# An Fv against the acidic helical face of a YdhG-like domain

The target was a YdhG-like domain-containing protein from Cytophagales, and the binder was an antibody Fv. The site posed a mixed chemical problem. Much of it was helical surface crowded with glutamates, which calls for positive charge and hydrogen bonding. The same surface also carried an arginine, a histidine and a nonpolar patch ending in a tyrosine, which call for something different. A binder had to serve both without placing the wrong group in either. All structures and all effects on binding described here were computed by a structure prediction model; none was measured at the bench.

Target sequence: MTVRTFIADQPSPQREIMTILRSWILDLGQHIQEKISAKIPYFYFYGPLCYLHAQRDGVDLGFTKGYELTDEEKLLESRGRKHVKTITFFSVTQLEEQEESLRHILNEAAILNEYRFRQQQKKKAK

Starting Fv, heavy chain then light chain: VH: EVQLVESGGGLMRPGGSLKLSCAASGFTFSSYGMSWVRQTPEKRLEWVAYISSRGSRKYYADTEKGRFTISRDNAKNTLYLQLSSLKIEDTAMYYCVRLDYYTFRFEYWGQGTSVTVSS VL: DIKMTQSPSSMYASLGERVTFTCKASQDVLIFFSWFQQRPGKSPKTLIYRDDKLEDGVPSRFSGSGSGQDYSLTISSLEYEDMGVYFCLQLLRRPYTFGGGTKLELK

A model of the two together, with the target as the first chain:
């Protein structure tokens, strides 16, 4: 099953929310990888980046390394987790109101993933 | 070619008000966040304010004073900075800067407009 | 606020020399870090963004490096047009803050 077909099978409003979020995530770069992992869409860029998880009436966008993000507007919640941070969207309107802030967070996450990968490669090069 | 042209600077007394403008051309203005940066007579650079591409988010270096207001008119391709309750320390060259908020960089700087506050 | 420290305020070099500028942040800025050049009588111009990425049109003799709190800008072979003041900037946390600048002068 592909991420595209998984999203197509979701009910409204989750389908529309996931469709928009997927588009914004893929806009981060040509090398964003997506796959279904643990029955939900996961996205990768120099390692795990984020995932989409259906809630009863909405969609979670989760950042696997959420603890690294500045999130100066406090949009993300840890929900008792040490590393992952999440925001939940219940409508397309709510999602679109947050577009600029959310794209900023997505870009920060992608930039940090590439940076951390480069630092690891430097340490392994002897 | 990207061009940013500031205007509206001048000589002011303490307590006065002034509105700076920045005319933008050579790019889709409504697609970019914009910022004001000032350079003091001592040549120090200070970030002043940011406004998002649609104007929905505004951030200020000194939010507790509340003396400056950033705004934009996307139909006129113009960025503004309203300076109020001017102080001598506001004397500076004020630059209009295009900030790519998604790539975390100041890309293009205008020529600057001079503000002098003296008694 | 994150304090950006550039010292000394002036440096002297001859044409063709390798020149290195340094900037120290008061805390880790995670590569959200830029370098600017201001030639005499001109507005600032961006040289480097996100630590080591050259802006379009910047000559390849310029390079950036560093991580954490310590960052460097290098000119591999100094040219006359490189005279001016060099500033660093962090873009991790508001307020965004510049270093005090280092003036590059001919010896």
């Amino acid at each position: 099953m592909t991420v595209r077909t998984f999203i197509a099978d979701q009910p409204s409003p989750q389908r529309e929310i996931m469709t928009i979020l997927r588009s914004w995530i893929l806009d981060l770069g040509q090398h964003i990888q997506e796959k279904i992992s643990a029955k939900i869409p996961y996205f990768y860029f120099y390692g795990p980046l984020c995932y989409l998880h259906a809630q009863r009436d909405g969609v979670d966008l989760g950042f696997t390394k959420g603890y690294e993000l500045t999130d100066e507007e406090k949009l993300l919640e840890s929900r008792g987790r040490k590393h992952v941070k999440t925001i939940t969207f219940f409508s397309v309107t709510q999602l679109e109101e947050q577009e600029e802030s959310l794209r900023h967070i997505l870009n920060e996450a992608a930039i940090l993933n590439e940076y951390r990968f480069r630092q690891q490669q430097k340490k392994k090069a002897k | 070619e990207v061009q940013l042209v500031e205007s509206g600077g001048g000589l002011m007394r303490p307590g006065g008000s002034l509105k700076l403008s920045c005319a933008a051309s050579g790019f889709t203005f409504s697609s970019y966040g914009m910022s004001w940066v000032r350079q003091t007579p001592e040549k120090r650079l200070e970030w002043v304010a940011y406004i998002s591409s649609r104007g929905s988010r505004k951030y200020y270096a000194d939010t507790e004073k509340g003396r400056f207001t950033i705004s934009r008119d996307n139909a006129k391709n113009t960025l503004y900075l309203q300076l109020s309750s001017l102080k001598i320390e506001d004397t500076a060259m004020y630059y209009c800067v295009r900030l790519d908020y998604y790539t975390f960089r100041f890309e293009y700087w205008g020529q600057g407009t001079s503000v002098t506050v003296s008694s | 606020d994150i304090k950006m420290t550039q010292s000394p305020s002036s440096m002297y070099a001859s044409l063709g020399e390798r020149v290195t500028f340094t900037c120290k942040a008061s805390q880790d800025v995670l590569i959200f870090f830029s370098w600017f050049q201001q030639r005499p009588g001109k507005s600032p111009k961006t040289l480097i963004y996100r630590d080591d990425k050259l802006e379009d049109g910047v000559p390849s003799r310029f390079s950036g490096s560093g991580s954490g709190q310590d960052y460097s800008l290098t000119i591999s072979s100094l040219e006359y047009e490189d005279m001016g003041v060099y500033f660093c900037l962090q873009l991790l946390r508001r307020p965004y803050t510049f270093g005090g600048g280092t003036k590059l002068e001919l010896k």

Residues are numbered sequentially along each chain as shown. The prefixes H: and L: mark the binder's heavy and light chains; residues without a prefix belong to the target.

In the starting model, CDR-H2 faced the acids, with H:R54 in a salt bridge to E99 and H:R57 in one to E73. CDR-H3 lay along R103, H104, N107, E108 and I111. The light chain covered I111, L112 and Y115 with CDR-L1, and T70 and E72 with CDR-L3. This Fv was the first template, and each mutant was compared with the template current at the time.

## CDR-L3 and CDR-H3 across the helical face

The first mutant carried L:R94H, in CDR-L3. The arginine had formed a salt bridge with E72, packed against it, and hydrogen-bonded to it through its backbone. Annotation for L:R94H: predicted to be strongly affinity-reducing, so the template was kept. The model could not place the mutant with confidence, leaving no new contacts to read. Histidine is smaller and less reliably charged than arginine, which may have made it a poorer partner for E72.

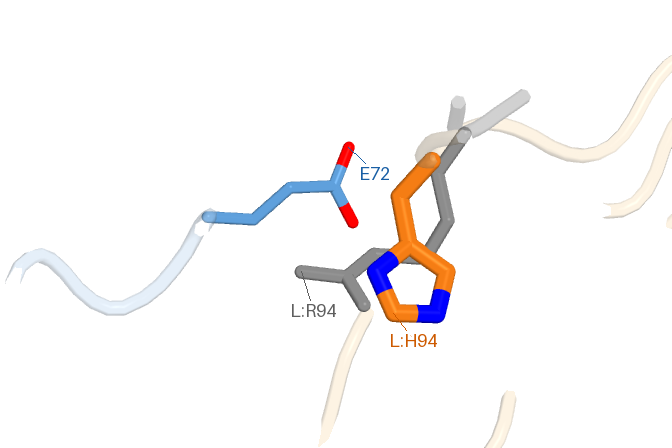
Close-up of L:R94H, with the old side chain in gray, the new one in orange and target residue E72 in blue. Dashes in these pictures mark polar contacts in a single prediction; the text goes by what most predictions agree on, which may be fewer bonds.

The next swap was H:Y101S, in CDR-H3. The tyrosine had packed against H104 and made a backbone hydrogen bond to it. Variant H:Y101S -> predicted affinity loss, and a large one; the template did not change. Again no dependable binding arrangement emerged. Serine keeps a backbone but gives up the aromatic ring, so the lost bulk against H104 was the likelier cause.

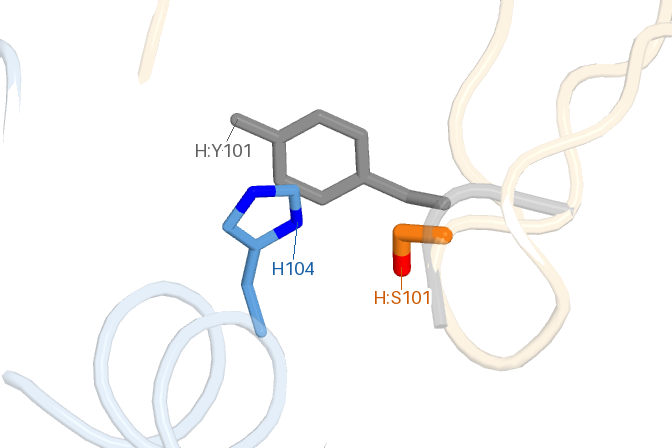
Close-up of H:Y101S with target residue H104.

L:L92W returned to CDR-L3, where the leucine had rested against T70. For the binder in complex with the target, the L:L92W variant was predicted to be a severely affinity-reducing change, and the template stood. The mutant's interface could not be modelled with confidence. Tryptophan is also nonpolar but much larger, and may have been too bulky for the space beside T70.

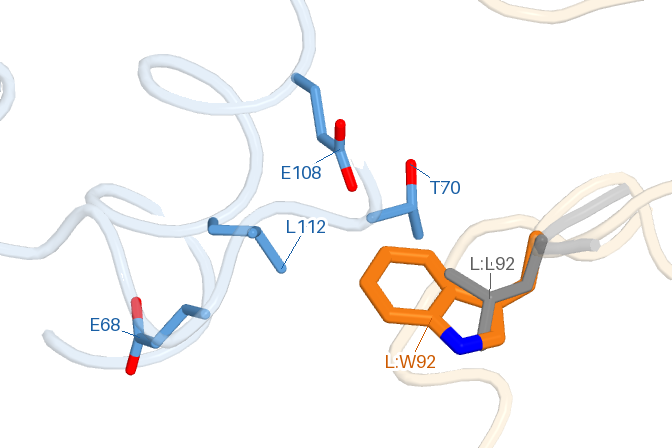
Close-up of L:L92W with target residues E68, T70, E108 and L112.

H:Y102E replaced a CDR-H3 tyrosine that had packed against R103. The effect of H:Y102E on binding, judged against the template, was predicted to be a large reduction, and the swap was dropped. No trustworthy pose was available to show what the glutamate did. An acid might have been expected to suit R103, but it removed an aromatic ring and added negative charge to a surface already rich in glutamate.

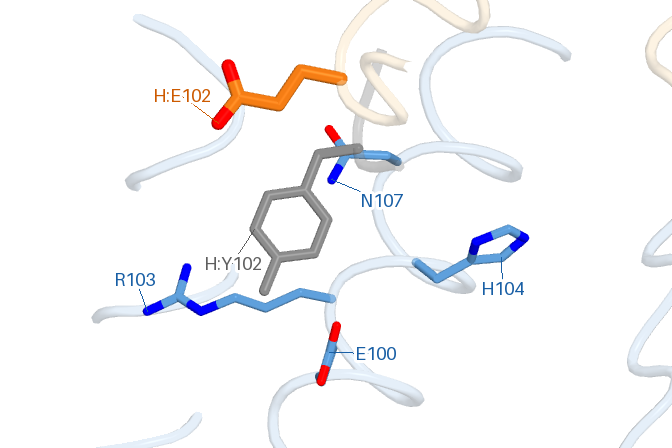
Close-up of H:Y102E with target residues E100, R103, H104 and N107.

H:F104L came next, at the CDR-H3 residue with the broadest contact: the phenylalanine had packed against H104, N107, E108 and I111. H:F104L was predicted to weaken binding greatly, and the template remained as it was. The model did not settle on a reliable complex. Leucine is nonpolar too, so the missing aromatic ring was a plausible reason.

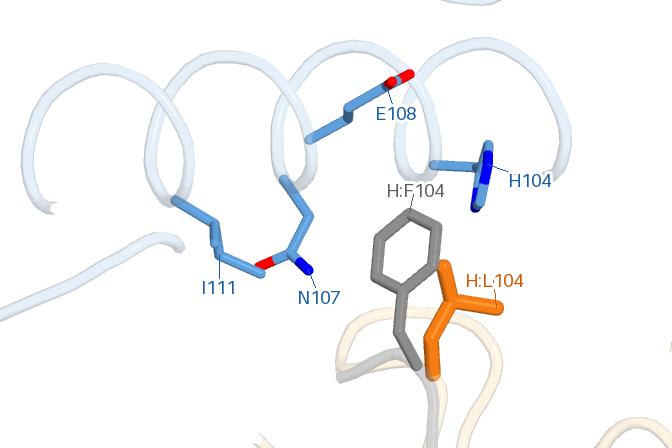
Close-up of H:F104L with target residues H104, N107, E108 and I111.

The same phenylalanine, with the same four neighbors, was then exchanged in H:F104T. Carrying H:F104T, the complex with the target was predicted to be far less stable than the template, which was retained. Here too the placement was too uncertain to interpret. Threonine is smaller and more polar, and offers little to cover I111.

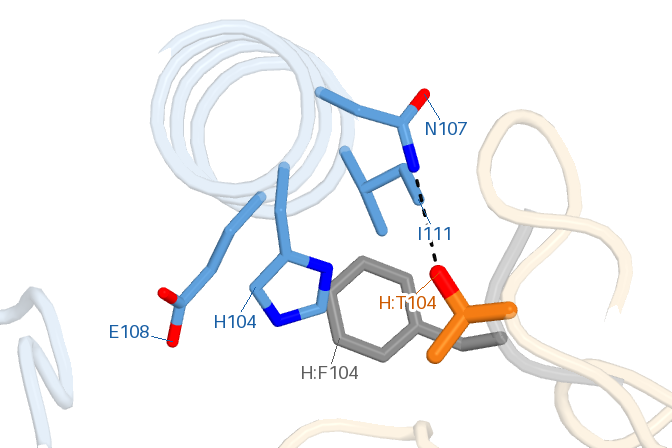
Close-up of H:F104T with target residues H104, N107, E108 and I111.

H:F104M tested a long, flexible, nonpolar side chain at this position, again in place of the ring lying against H104, N107, E108 and I111. Annotation for H:F104M: predicted to be strongly affinity-reducing, with the template unchanged. No confident arrangement was returned. Methionine is nonpolar but not aromatic, so its failure was consistent with a need for the ring itself.

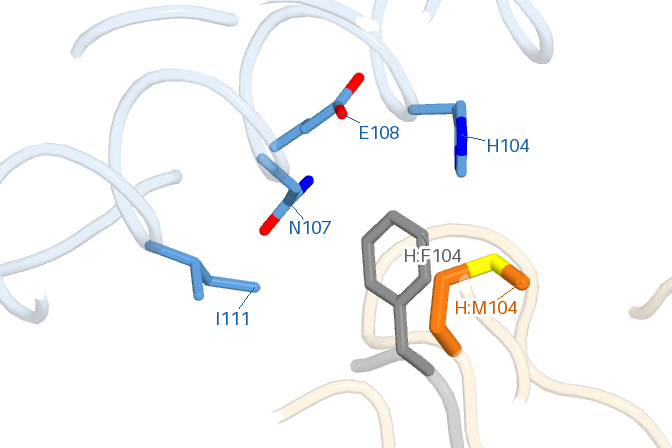
Close-up of H:F104M with target residues H104, N107, E108 and I111.

H:Y102D revisited the tyrosine that had packed against R103, this time with the shorter acid. Variant H:Y102D -> predicted affinity loss, again large, and the template was not replaced. The model gave no firm binding mode. Like glutamate, aspartate lacks the ring and adds negative charge, and its opposite charge to R103 evidently did not compensate in the prediction.

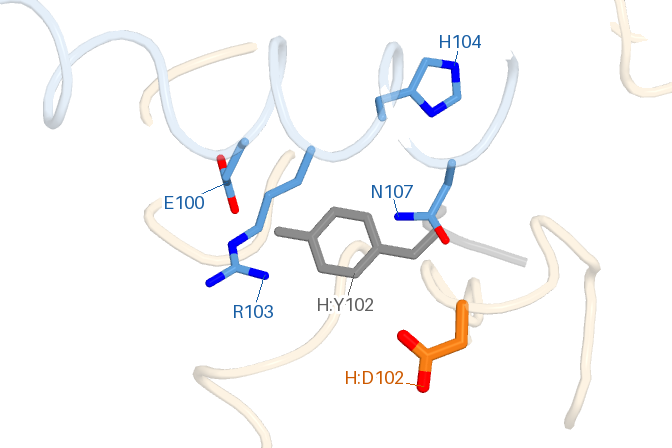
Close-up of H:Y102D, with the variant laid onto the earlier design's pose, and target residues E100, R103, H104 and N107.

## CDR-H2 opposite E100

H:S52G moved to CDR-H2, where the serine had hydrogen-bonded to E100. For the binder in complex with the target, the H:S52G variant was predicted to be an affinity-enhancing change, and it was carried forward into a new template. The glycine scarcely reached E100, but H:Y50 now packed against that glutamate. A smaller residue at 52 may have left room for the tyrosine, trading one polar contact for a broader one.

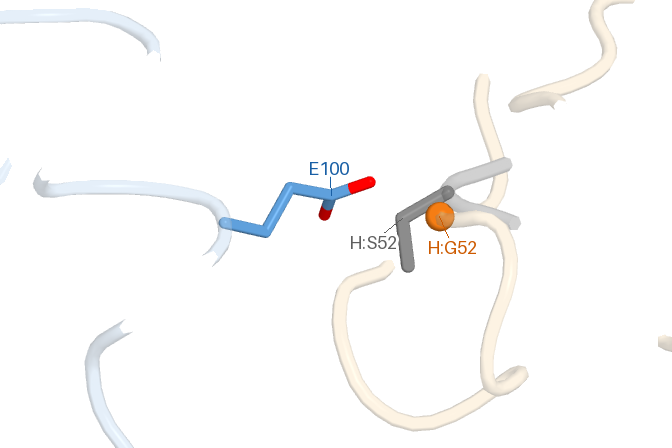
Close-up of H:S52G with target residue E100.

H:S53G altered the neighboring serine, which held E100 through a backbone hydrogen bond. The effect of H:S53G on binding, judged against the template, was predicted to be about neutral, so the swap was not kept. The glycine made only marginal contact with E100. The bond from position 53 therefore seemed to contribute little in this setting, perhaps because H:Y50 also contacted E100.

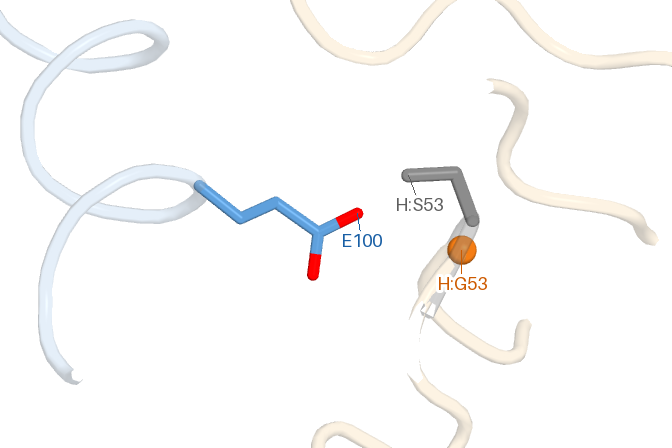
Close-up of H:S53G with target residue E100.

## CDR-H3 beside N107

H:T103Q changed a CDR-H3 threonine that had no steady contact with the target. H:T103Q was predicted to improve binding by a wide margin, and it joined H:S52G in the template. The glutamine hydrogen-bonded to N107. Around it, H:Y102 gained packing against H104 and N107, while H:F104 gave up its contact with N107. The likely reason was reach: glutamine is longer than threonine and ends in a polar amide suited to another amide.

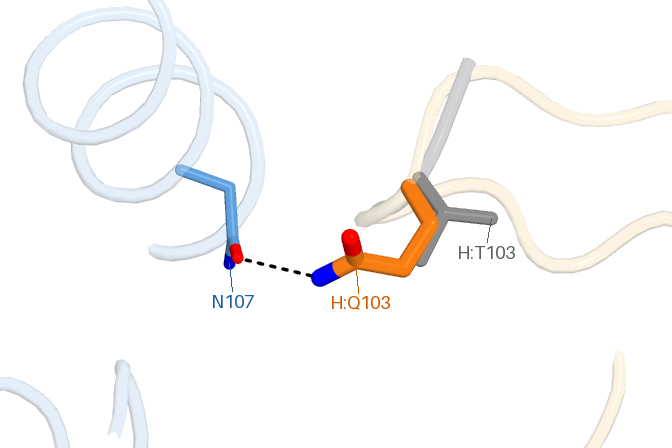
Close-up of H:T103Q with target residue N107.

## The light-chain loops at the edges of the site

L:I31P lay in CDR-L1, where the isoleucine had packed against Y115. Carrying L:I31P, the complex with the target was predicted to be more stable than the template, and the swap was carried forward. The proline kept the contact with Y115, and L:L30 now packed there as well. Proline is also nonpolar, so the gain may have come from the wider nonpolar cover over Y115.

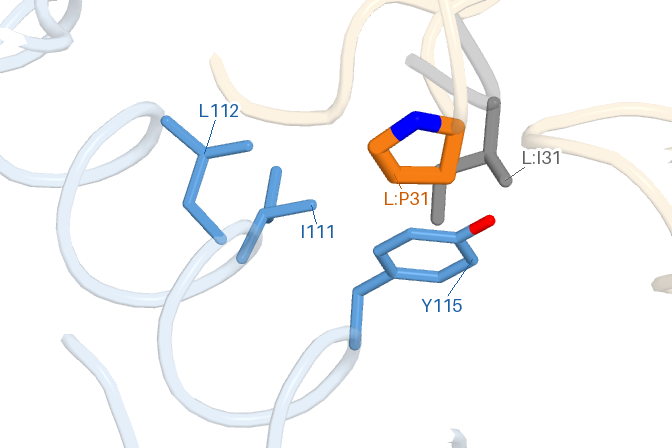
Close-up of L:I31P with target residues I111, L112 and Y115.

L:R94H was then tried again, now in a template carrying H:S52G + H:T103Q + L:I31P. The arginine still had its salt bridge, packing and backbone hydrogen bond with E72. Annotation for L:R94H: predicted to be roughly affinity-neutral this time, and the template kept its arginine. The histidine lost the salt bridge but hydrogen-bonded to E72 through both side chain and backbone, and L:R93 also packed against E72. On the heavy chain, H:R57 lost a hydrogen bond to the backbone of E97, and H:Y59 lost its packing against E73. Histidine's polarity could explain the retained contact with E72, but the contacts did not show why the starting Fv had tolerated the same swap so poorly.

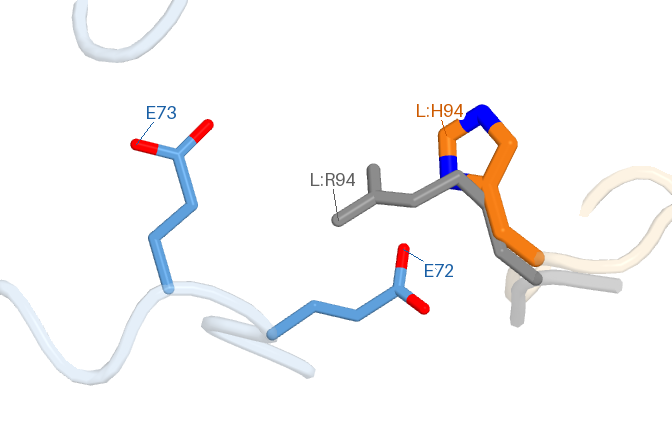
Close-up of L:R94H in the later template with target residues E72 and E73.

L:L30G removed the CDR-L1 leucine side chain that packed against Y115. Variant L:L30G -> predicted affinity parity, approximately, and the template was left alone. The glycine only grazed L112 and Y115, while L:P31 picked up packing against I111. That new nonpolar contact may have offset the lost one.

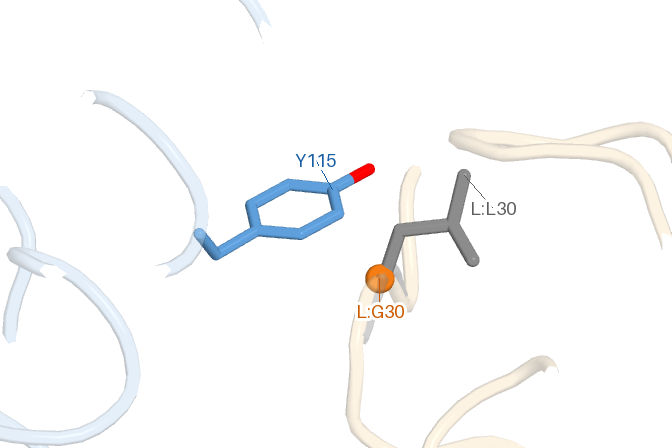
Close-up of L:L30G with target residue Y115.

L:F32W enlarged the CDR-L1 phenylalanine that packed against E108, I111 and L112. For the binder in complex with the target, the L:F32W variant was predicted to be an affinity-reducing change, and the template was retained. The tryptophan kept all three contacts, but L:R93 lost its packing against T70. The larger ring may have disturbed its surroundings, though the contacts explained the loss only in part.

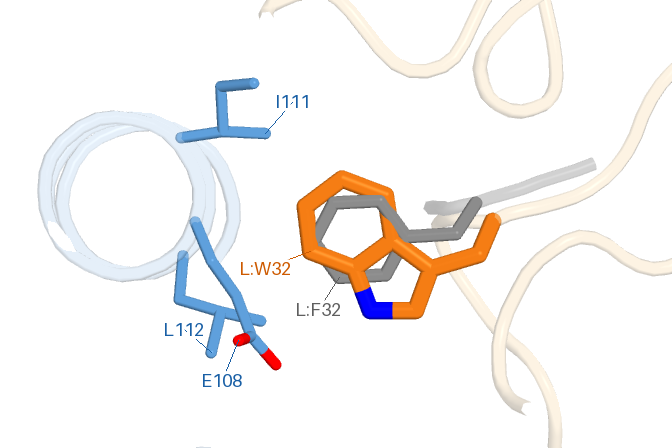
Close-up of L:F32W with target residues E108, I111 and L112.

The overall best was therefore the template carrying H:S52G + H:T103Q + L:I31P, predicted to bind far better than the starting Fv and modelled with a confident interface.

Final Fv, heavy chain then light chain: VH: EVQLVESGGGLMRPGGSLKLSCAASGFTFSSYGMSWVRQTPEKRLEWVAYIGSRGSRKYYADTEKGRFTISRDNAKNTLYLQLSSLKIEDTAMYYCVRLDYYQFRFEYWGQGTSVTVSS VL: DIKMTQSPSSMYASLGERVTFTCKASQDVLPFFSWFQQRPGKSPKTLIYRDDKLEDGVPSRFSGSGSGQDYSLTISSLEYEDMGVYFCLQLLRRPYTFGGGTKLELK

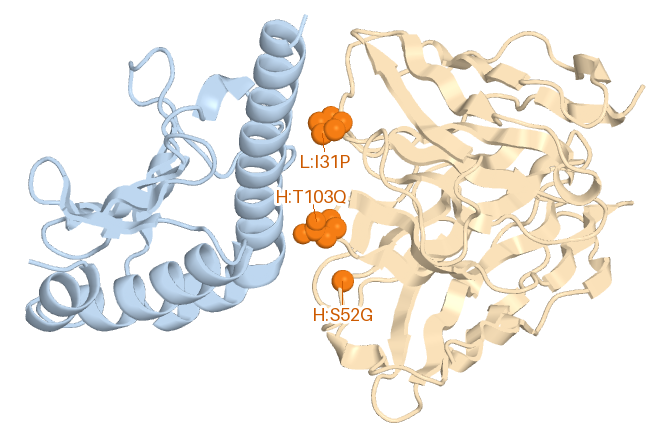
The whole final complex, with the target in pale blue, the binder in pale orange, and the side chains that differ from the start as orange spheres.

## What this target wants from a binder

The predictions favored aromatic residues at the center of CDR-H3. H:F104 did not tolerate leucine, methionine or threonine, H:Y101 did not tolerate serine, and H:Y102 did not tolerate either acid. All of these were tested only in the starting Fv, whose tolerance may have differed from that of later templates. Between these residues, position H:103 favored a polar side chain long enough to reach N107.

In CDR-H2, the predictions favored a small residue at H:52, with H:Y50 against E100, and were indifferent to serine or glycine at H:53. H:R54 and H:R57 paired with E99 and E73 in the final model; they were never varied, so their importance rests on contacts and charge alone.

On the light chain, a nonpolar residue suited L:31, with proline favored over isoleucine beside Y115. L:30 could shrink to glycine at little predicted cost, and L:32 preferred phenylalanine to tryptophan. L:92 favored leucine over tryptophan, at least in the starting Fv. At L:94, arginine was the safer partner for E72, since histidine matched it only in the later template. The changes to avoid were new acids at H:102, loss of the CDR-H3 rings, and oversized side chains at L:32 and L:92.